The starting design was an 82-residue minibinder that lay against a YgiT-type zinc finger protein from Mesorhizobium, pairing one strand with a target strand and resting a helix on the neighbouring surface. All structures and outcomes described here come from computation, and none has been checked by experiment.

Target: MPELSSRPRRNVQTLCLAHEVGQLIRVRCRTCNITRHYLPGDLAQLVGDIPFWDIERHMRCERCKERELDAGIILPSAAERLKIRVRRLVGIRMVRRVIWRDDD

Starting design: SPESRWRALAILRVTENGSVVIKARDRVVQYLIQDLVFAMAERGISTEEIRRRLVRLAEIVEGVKPPESEEEFRRLLREILQ

Folding the sequences together gives this model.
Amino acid sequence: MPELSSRPRRNVQTLCLAHEVGQLIRVRCRTCNITRHYLPGDLAQLVGDIPFWDIERHMRCERCKERELDAGIILPSAAERLKIRVRRLVGIRMVRRVIWRDDD
Amino acid sequence: SPESRWRALAILRVTENGSVVIKARDRVVQYLIQDLVFAMAERGISTEEIRRRLVRLAEIVEGVKPPESEEEFRRLLREILQ
């Protein structure tokens, strides 16, 4: 049987492992007070399999574009889960951006 | 002080609807809580039961005798695991 280690395992803090155990990521914009819920695996596709304390550094509010986010791990109750709408990643689109410069 | 950061409000938050939000101010505390969650999952404990055990953890650390050291906190986590 595994036991709690005397030294915490670094990999238990990553998005992919949080996803494996059924955790959700709760992100609140401190400015807009909008809360979103994500699957950790969906976020990992966007920002990599990072530790969840790094999530705030890699995200911006979709509405106000600020980086004033409050991210945490949530295990919802059955009652709260009925009210939660998980925001799902359905695709990633790459957009070309053309950059011009006058010749010296 | 270092010992004061083991208090419950810095570790776990139970919402009005009974959900558990895990966001500790201390990375070691955060690691320990997640390690407990993974240990429970490896034993086949359901996500709902894991939530209930984390609610119990929150109640104890908010109670009259919260853990005051890392050693006391680790002992509590082992008890929750069983």
């Amino acid at each position: 049987m595994p036991e709690l280690s005397s030294r915490p395992r670094r990999n238990v803090q990553t998005l992919c492992l949080a996803h494996e155990v059924g955790q959700l990521i709760r992100v609140r914009c401190r400015t807009c007070n909008i809360t979103r819920h994500y699957l950790p695996g969906d976020l990992a596709q966007l920002v990599g399999d990072i530790p969840f304390w790094d999530i705030e550094r890699h995200m911006r509010c979709e509405r106000c574009k600020e980086r004033e986010l409050d991210a945490g791990i949530i295990l919802p109750s059955a009652a709260e889960r009925l009210k939660i709408r998980v925001r799902r990643l359905v695709g990633i689109r790459m957009v070309r951006r053309v950059i011009w410069r006058d010749d010296d | 002080s270092p010992e004061s950061r083991w208090r419950a409000l810095a570790i776990l938050r139970v919402t009005e609807n009974g959900s558990v939000v895990i966001k500790a101010r201390d990375r070691v505390v955060q690691y320990l809580i997640q390690d407990l969650v993974f240990a429970m999952a490896e034993r086949g404990i359901s996500t709902e039961e894991i939530r209930r055990r984390l609610v119990r953890l929150a109640e104890i650390v908010e109670g009259v005798k919260p853990p005051e050291s890392e050693e006391e906190f680790r002992r509590l986590l082992r008890e929750i695991l069983q």

In the binder's second strand, V20 and I22 formed backbone hydrogen bonds with target L75 and I73, while S19 hydrogen-bonded to target E80 and the backbone of target S77. From the binder's second helix, R27 leaned on target W53, Q34 hydrogen-bonded to target Q23, D35 formed a salt bridge with target R9, and F38 covered target V12 and L17. Each trial made several swaps in the binder and was compared with the parent, the best design up to that point.

Trial 1 combined Q34->A, F38->M and E48->Y. The modelled interface deteriorated sharply, and the binder could no longer be placed with confidence. Besides its hydrogen bond, Q34 had fitted among target V12, Q13, F52 and I73, and alanine is too short to do either job. That was a plausible cause, although the swaps at F38 and the peripheral E48 could also have contributed.

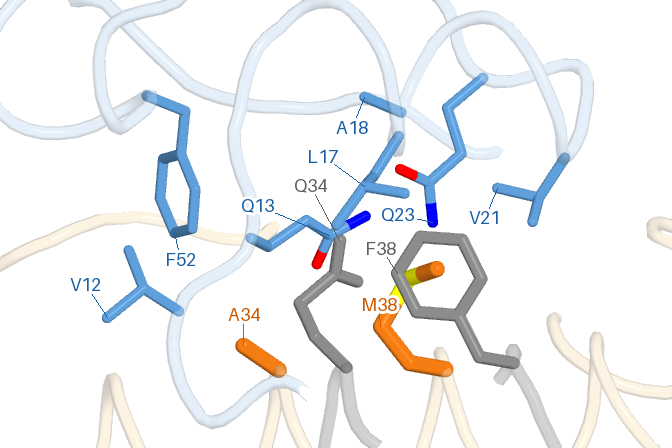
F38->M and Q34->A near target V12, L17, Q23 and F52, with old side chains in gray, new ones in orange and target residues in blue. Each close-up shows one of several predicted models, with close polar atoms joined by dashes; some don't hold up in repeat predictions, and the text doesn't count them.

Trial 2 introduced Y31->F, Q34->K and I50->G, which together were predicted to be very harmful. Binder residue 31 moved from target P8, R9, R10 and Q13 to V12 and W53. K34 still lay against target Q13 and F52 but lacked the hydrogen bond to target Q23, perhaps because lysine cannot both donate and accept as an amide does. Glycine gave up a faint contact with target L75 and may have loosened the binder's third helix.

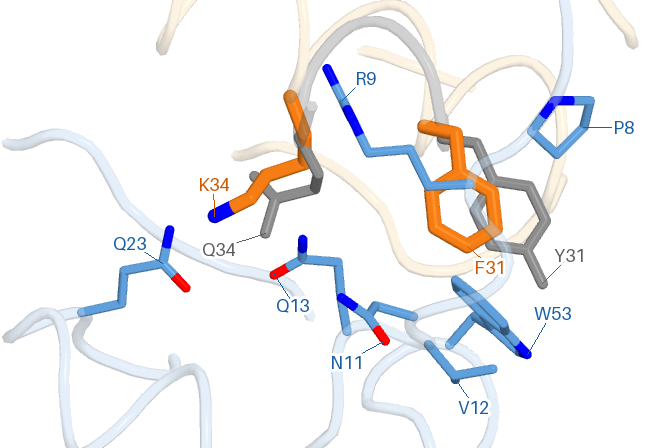
Y31->F and Q34->K beside target V12, Q13, Q23 and W53.

In trial 3, L36->R, F38->M and R78->M were predicted to be harmless, though no gain, so the parent stayed. Binder positions 36 and 78 had only grazed target L4. M38 kept a hydrophobic contact with target L17 and traded target V12 for V21. Since methionine was tolerated here, suspicion for trial 1 shifted toward its other swaps.

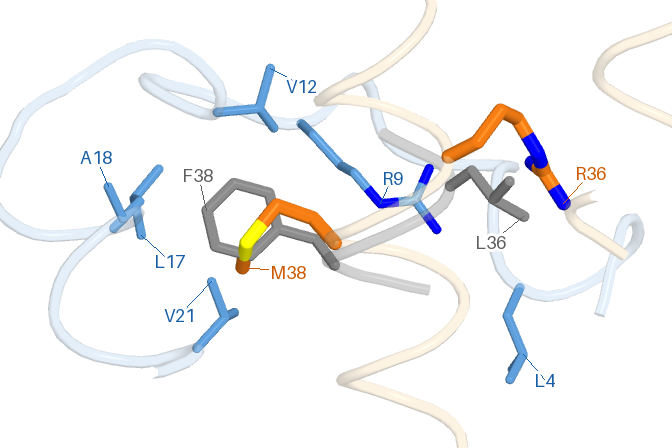
F38->M and L36->R with target L4, V12, L17 and V21.

With G18->P, F38->Y and E42->Q in trial 4, the modelled interface deteriorated badly, leaving no reliable placement. Proline restricts the backbone and may have distorted the start of the binder's pairing strand, while tyrosine would bring a hydroxyl to the greasy patch at target V12 and L17. Binder E42 had only brushed target R9.

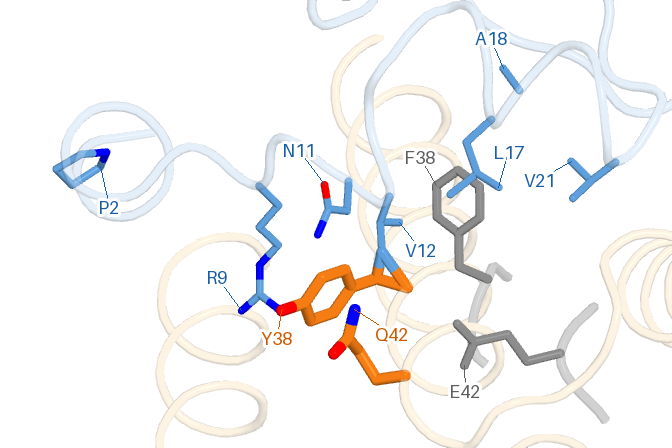
F38->Y and E42->Q near target R9, V12 and L17.

Trial 5 made the swaps I22->V, R51->K and R74->E. The set was predicted to be severely harmful, and the binding arrangement became uncertain. Binder I22 had nestled against target I73 and L75, R51 had lain along target L75 and S77, and R74 had hydrogen-bonded to the backbone of target S5 and S6. The first two swaps shortened the side chain's reach, and glutamate cannot replace arginine as a donor to backbone carbonyls.

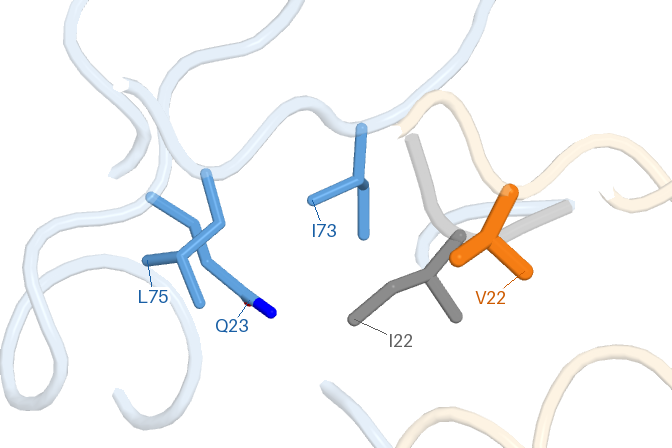
I22->V alongside target Q23, I73 and L75.

S19->V, L32->K and R51->I followed in trial 6, and the modelled interface deteriorated heavily, with no dependable docking. Valine lacks the hydroxyl with which binder S19 could hydrogen-bond at target S77 and E80, and isoleucine is much shorter than R51. Binder L32 had no consistent target contact, so any effect of lysine there may have come through the binder's own fold.

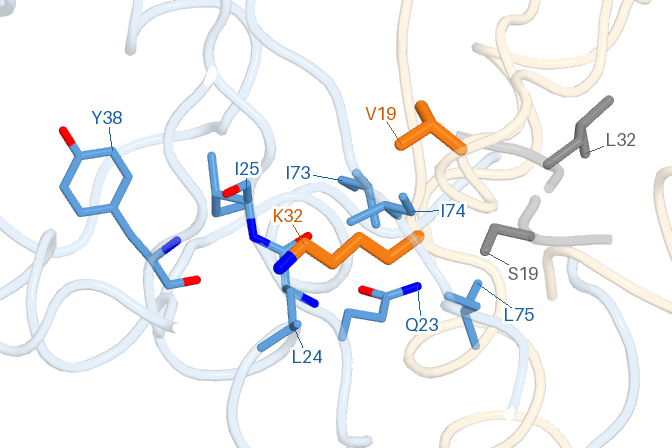
S19->V and L32->K, overlaid on the earlier design's pose, with target Q23, I73, I74 and L75.

Trial 7 tested R27->Y, A41->G and L54->A. These were predicted to be strongly harmful, and the binder's position was left in doubt. Tyrosine put a rigid ring where flexible R27 had met target W53. The other swaps trimmed side chains that had touched target V21 and, faintly, L75, and glycine also tends to destabilize a helix.

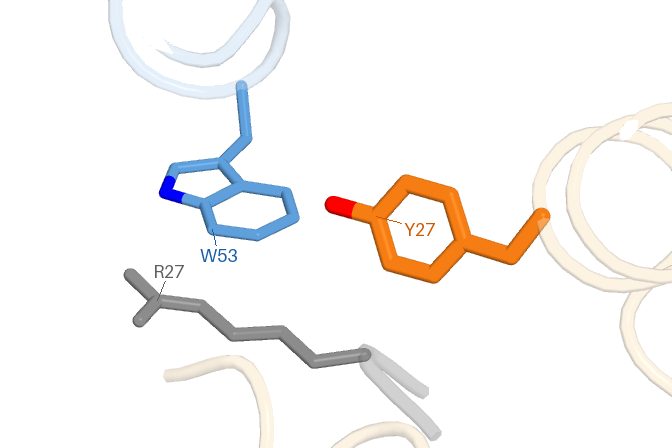
R27->Y, superimposed on the earlier design's pose, next to target W53.

When trial 8 brought in S19->Y, K23->S and R27->T, the modelled interface deteriorated steeply and no trustworthy complex emerged. Tyrosine was probably too bulky for the place S19 had occupied beside target I74 and P76. Serine could not reproduce the salt bridges from binder K23 to target E56 and D70, and threonine offered less reach toward target W53.

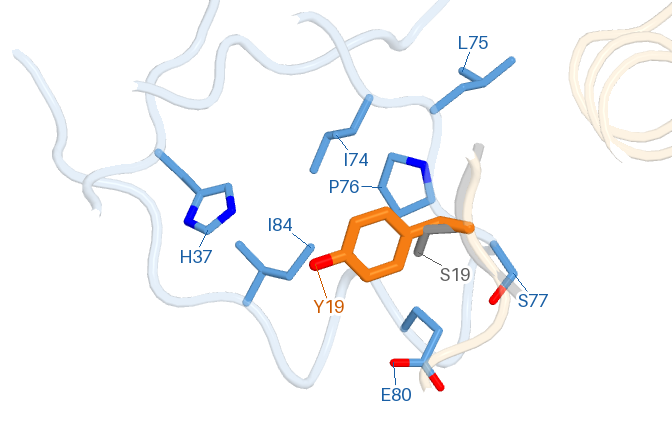
S19->Y among target I74, P76, S77 and E80.

Trial 9 joined F38->H, A41->R and E42->M, a combination predicted to be harmful. Where phenylalanine had sat firmly on target V12 and L17, the more polar histidine only skimmed them. Binder R41 kept the contact with target V21 and added a hydrogen bond to its backbone, and M42 reached target P2. These additions apparently did not offset the poorer hydrophobic cover and a lost hydrogen bond from binder K23 to target A71.

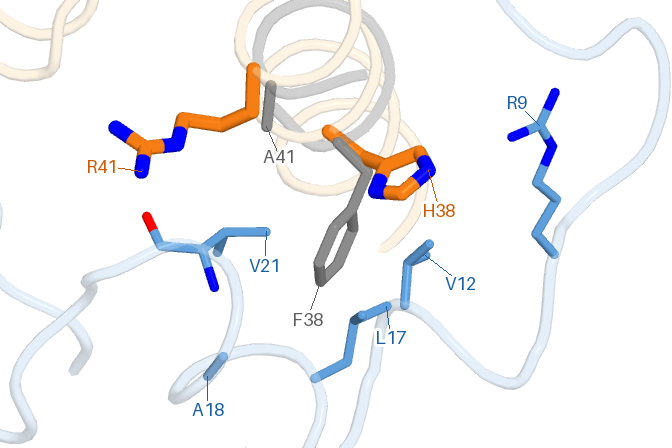
F38->H and A41->R facing target V12, L17 and V21.

In trial 10 the swaps were I22->V, D35->R and F38->Q, and the modelled interface deteriorated greatly. Binder V22 preserved the backbone pairing but lost the side-chain contacts with target I73 and L75. R35 lay against target L4 and V12, giving up the salt bridge to target R9 and a hydrogen bond to the backbone of target S5. Q38 still touched target V12 and L17, but an amide is generally a poor partner for such oily side chains.

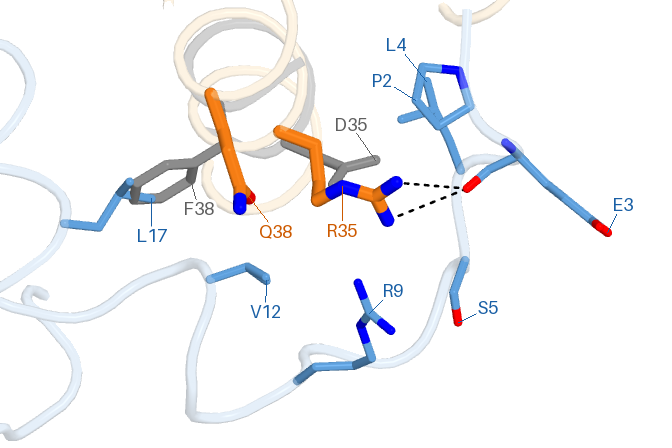
D35->R and F38->Q with target L4, R9, V12 and L17.

Trial 11 carried V21->E, R27->K and F38->V. The modelled interface improved, and this design became the parent. Binder V21 had simply rested on target I74, whereas glutamate kept that contact, reached target G72 and formed a salt bridge with target R26. Because binder R13 already lay near that arginine, a negative charge may have eased the repulsion as well. K27 stayed on target W53, and V38 held target V12 while releasing L17. Binder K23 lost its bonds to target E56 and A71 and drew near target R26. The new salt bridge was the most evident explanation for the gain, although no swap was tested alone.

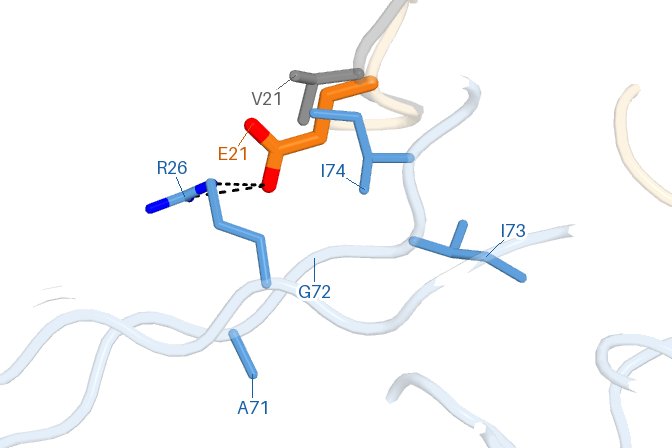
V21->E beside target R26, G72 and I74.

Applied to this parent in trial 12, V20->M, K27->R and D35->T were predicted to be very harmful. Binder M20 retained the backbone bond to target L75, and R27 touched target W53 as lysine had. The clearer change was at binder position 35, where aspartate had contacted target L4 and paired with target R9, but threonine merely grazed target V12. Binder S19 also slipped off target I74.

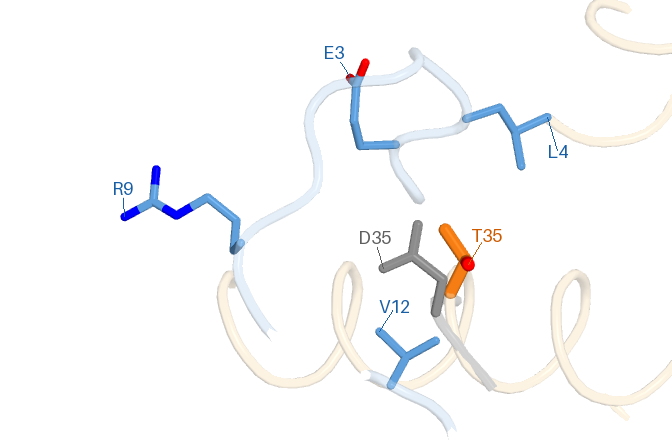
D35->T near target L4, R9 and V12.

Trial 13 tried N17->R, K27->M and Q34->T. The modelled interface deteriorated markedly, and the binder shifted on the target. R17 kept the backbone bond to target S77 but placed a positive charge near target K83, while M27 remained on target W53. Binder T34 hydrogen-bonded to target Q13 in place of glutamine's bonds to target Q23 and the V12 backbone, and it no longer reached target F52. As in trials 1 and 2, the result suggested that this site suits glutamine's length and amide.

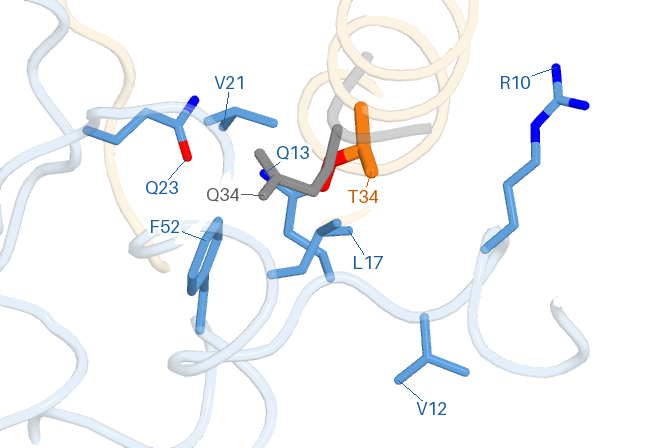
Q34->T amid target V12, Q13, Q23 and F52.

G18->A, S19->P and E21->D made up trial 14. They were predicted to be highly harmful, leaving the binder without a convincing position. All fell in its pairing strand, where proline removed both the serine hydroxyl and a backbone NH. Aspartate kept the charge of E21, but being one carbon shorter, it might not reach target R26 while also lying against target I74.

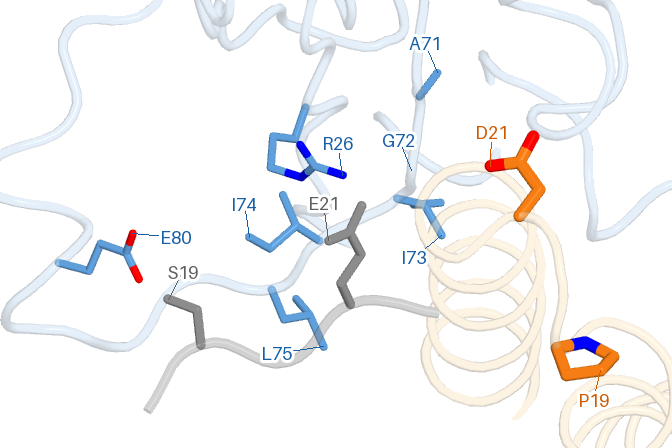
S19->P and E21->D, laid onto the earlier design's pose, with target R26, I74 and E80.

After K27->L, V38->A and L77->S in trial 15, the modelled interface deteriorated drastically and the docking became unreliable. The original binder residues had touched target W53, V12 and L4, respectively. Each replacement was shorter, so the combined loss of nonpolar contact was a reasonable explanation.

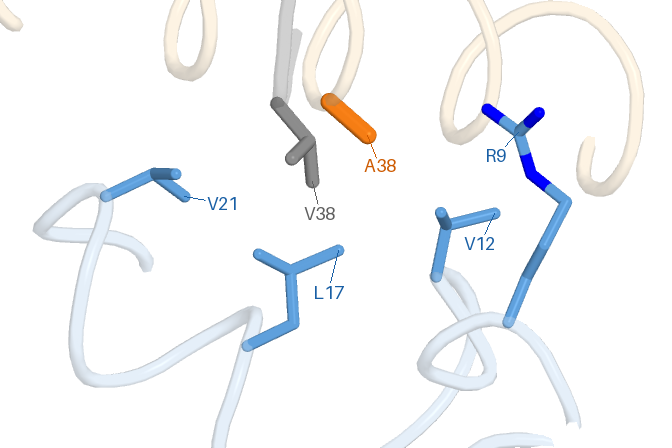
V38->A near target V12, L17 and V21.

Trial 16 grouped G18->A, D35->R and A39->L, and the predicted harm was large. Binder A18 grazed target S77 as glycine had, and L39 gained a contact with target E3. R35 hydrogen-bonded to the backbone of target E3 and touched target V12, but the charge reversal again removed the salt bridge with target R9. Farther away, binder E21 lost its contacts with target G72 and I74.

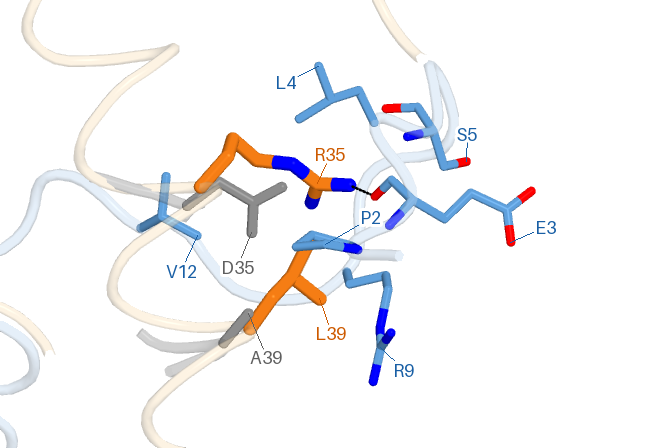
D35->R and A39->L by target E3, L4, R9 and V12.

In trial 17, D35->Q, V37->S and R51->T were predicted to be severely harmful, and no arrangement of the complex was well supported. Glutamine removed the charge that had paired with target R9, serine made a light contact near target V21 more polar, and threonine shortened the side chain that had spanned target L75 and S77. The damage could not be assigned to any one of them.

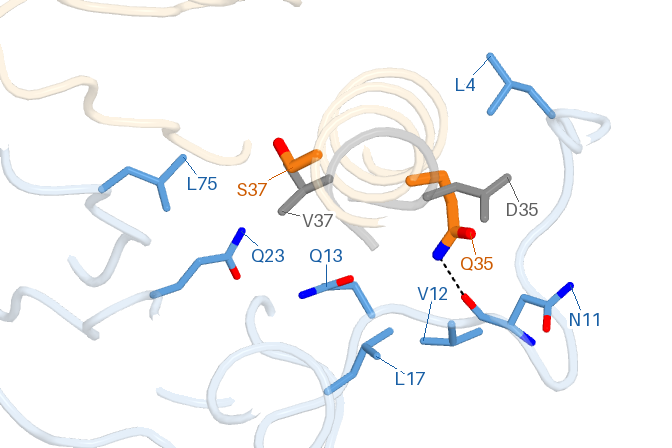
D35->Q and V37->S with target V12, L17, Q23 and L75.

Trial 18 combined R5->Y, N17->G and V37->I. The swaps were predicted to be helpful and were all kept. Binder N17 had leaned on target E80, whereas G17 made a backbone hydrogen bond to it and retained the one to target S77, perhaps because glycine let the loop bend more freely. Isoleucine's extra carbon turned a glancing touch on target V21 into a firm contact. Neither residue at binder position 5 engaged the target consistently, and binder R51 let go of target L75. The gain belonged to the set as a whole.

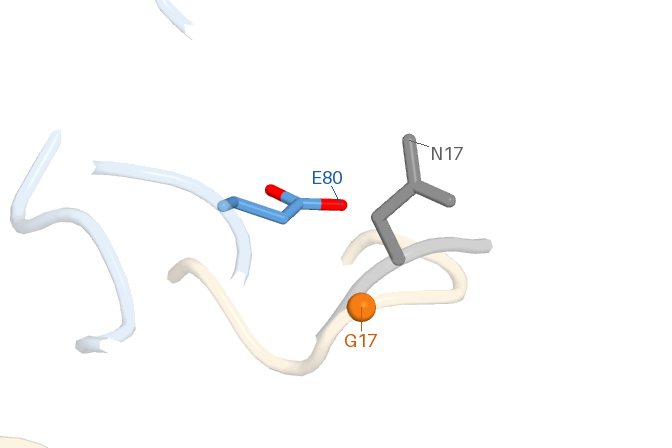
N17->G next to target E80.

This design was the best overall, carrying V21->E, R27->K and F38->V from trial 11 and R5->Y, N17->G and V37->I from trial 18. Its modelled interface was confidently predicted and much improved over the start.

Final design: SPESYWRALAILRVTEGGSVEIKARDKVVQYLIQDLIVAMAERGISTEEIRRRLVRLAEIVEGVKPPESEEEFRRLLREILQ

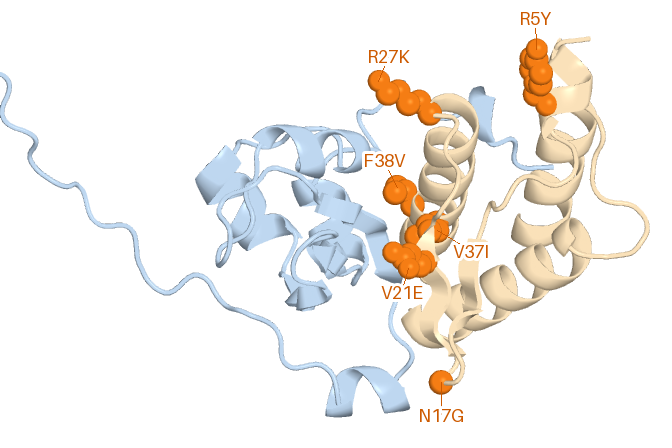
The whole final complex, with the target in pale blue, the binder in pale orange and the side chains that differ from the start as orange spheres.

For this target, the predictions favored a binder strand paired with target I73 and L75 through V20 and I22. Around that pairing they favored glycine at binder position 17, a small hydroxyl at 19 for target S77 and E80, and glutamate at 21 for target R26. On the binder's helix they favored a long, flexible lysine or arginine at 27 against target W53, glutamine at 34 for target Q23, V12 and F52, and nonpolar side chains at 37 and 38 for target V21 and V12. Position 38 did not need a ring, since valine and methionine could both serve.

Every trial that replaced binder S19, I22, Q34, D35 or R51 fared much worse in the models, although always alongside other swaps, and D35 was no longer a prominent contact in the final complex. The predictions therefore favored leaving those residues alone, and avoiding proline in the pairing strand, polar groups at position 38 and added positive charge near target R9 or K83.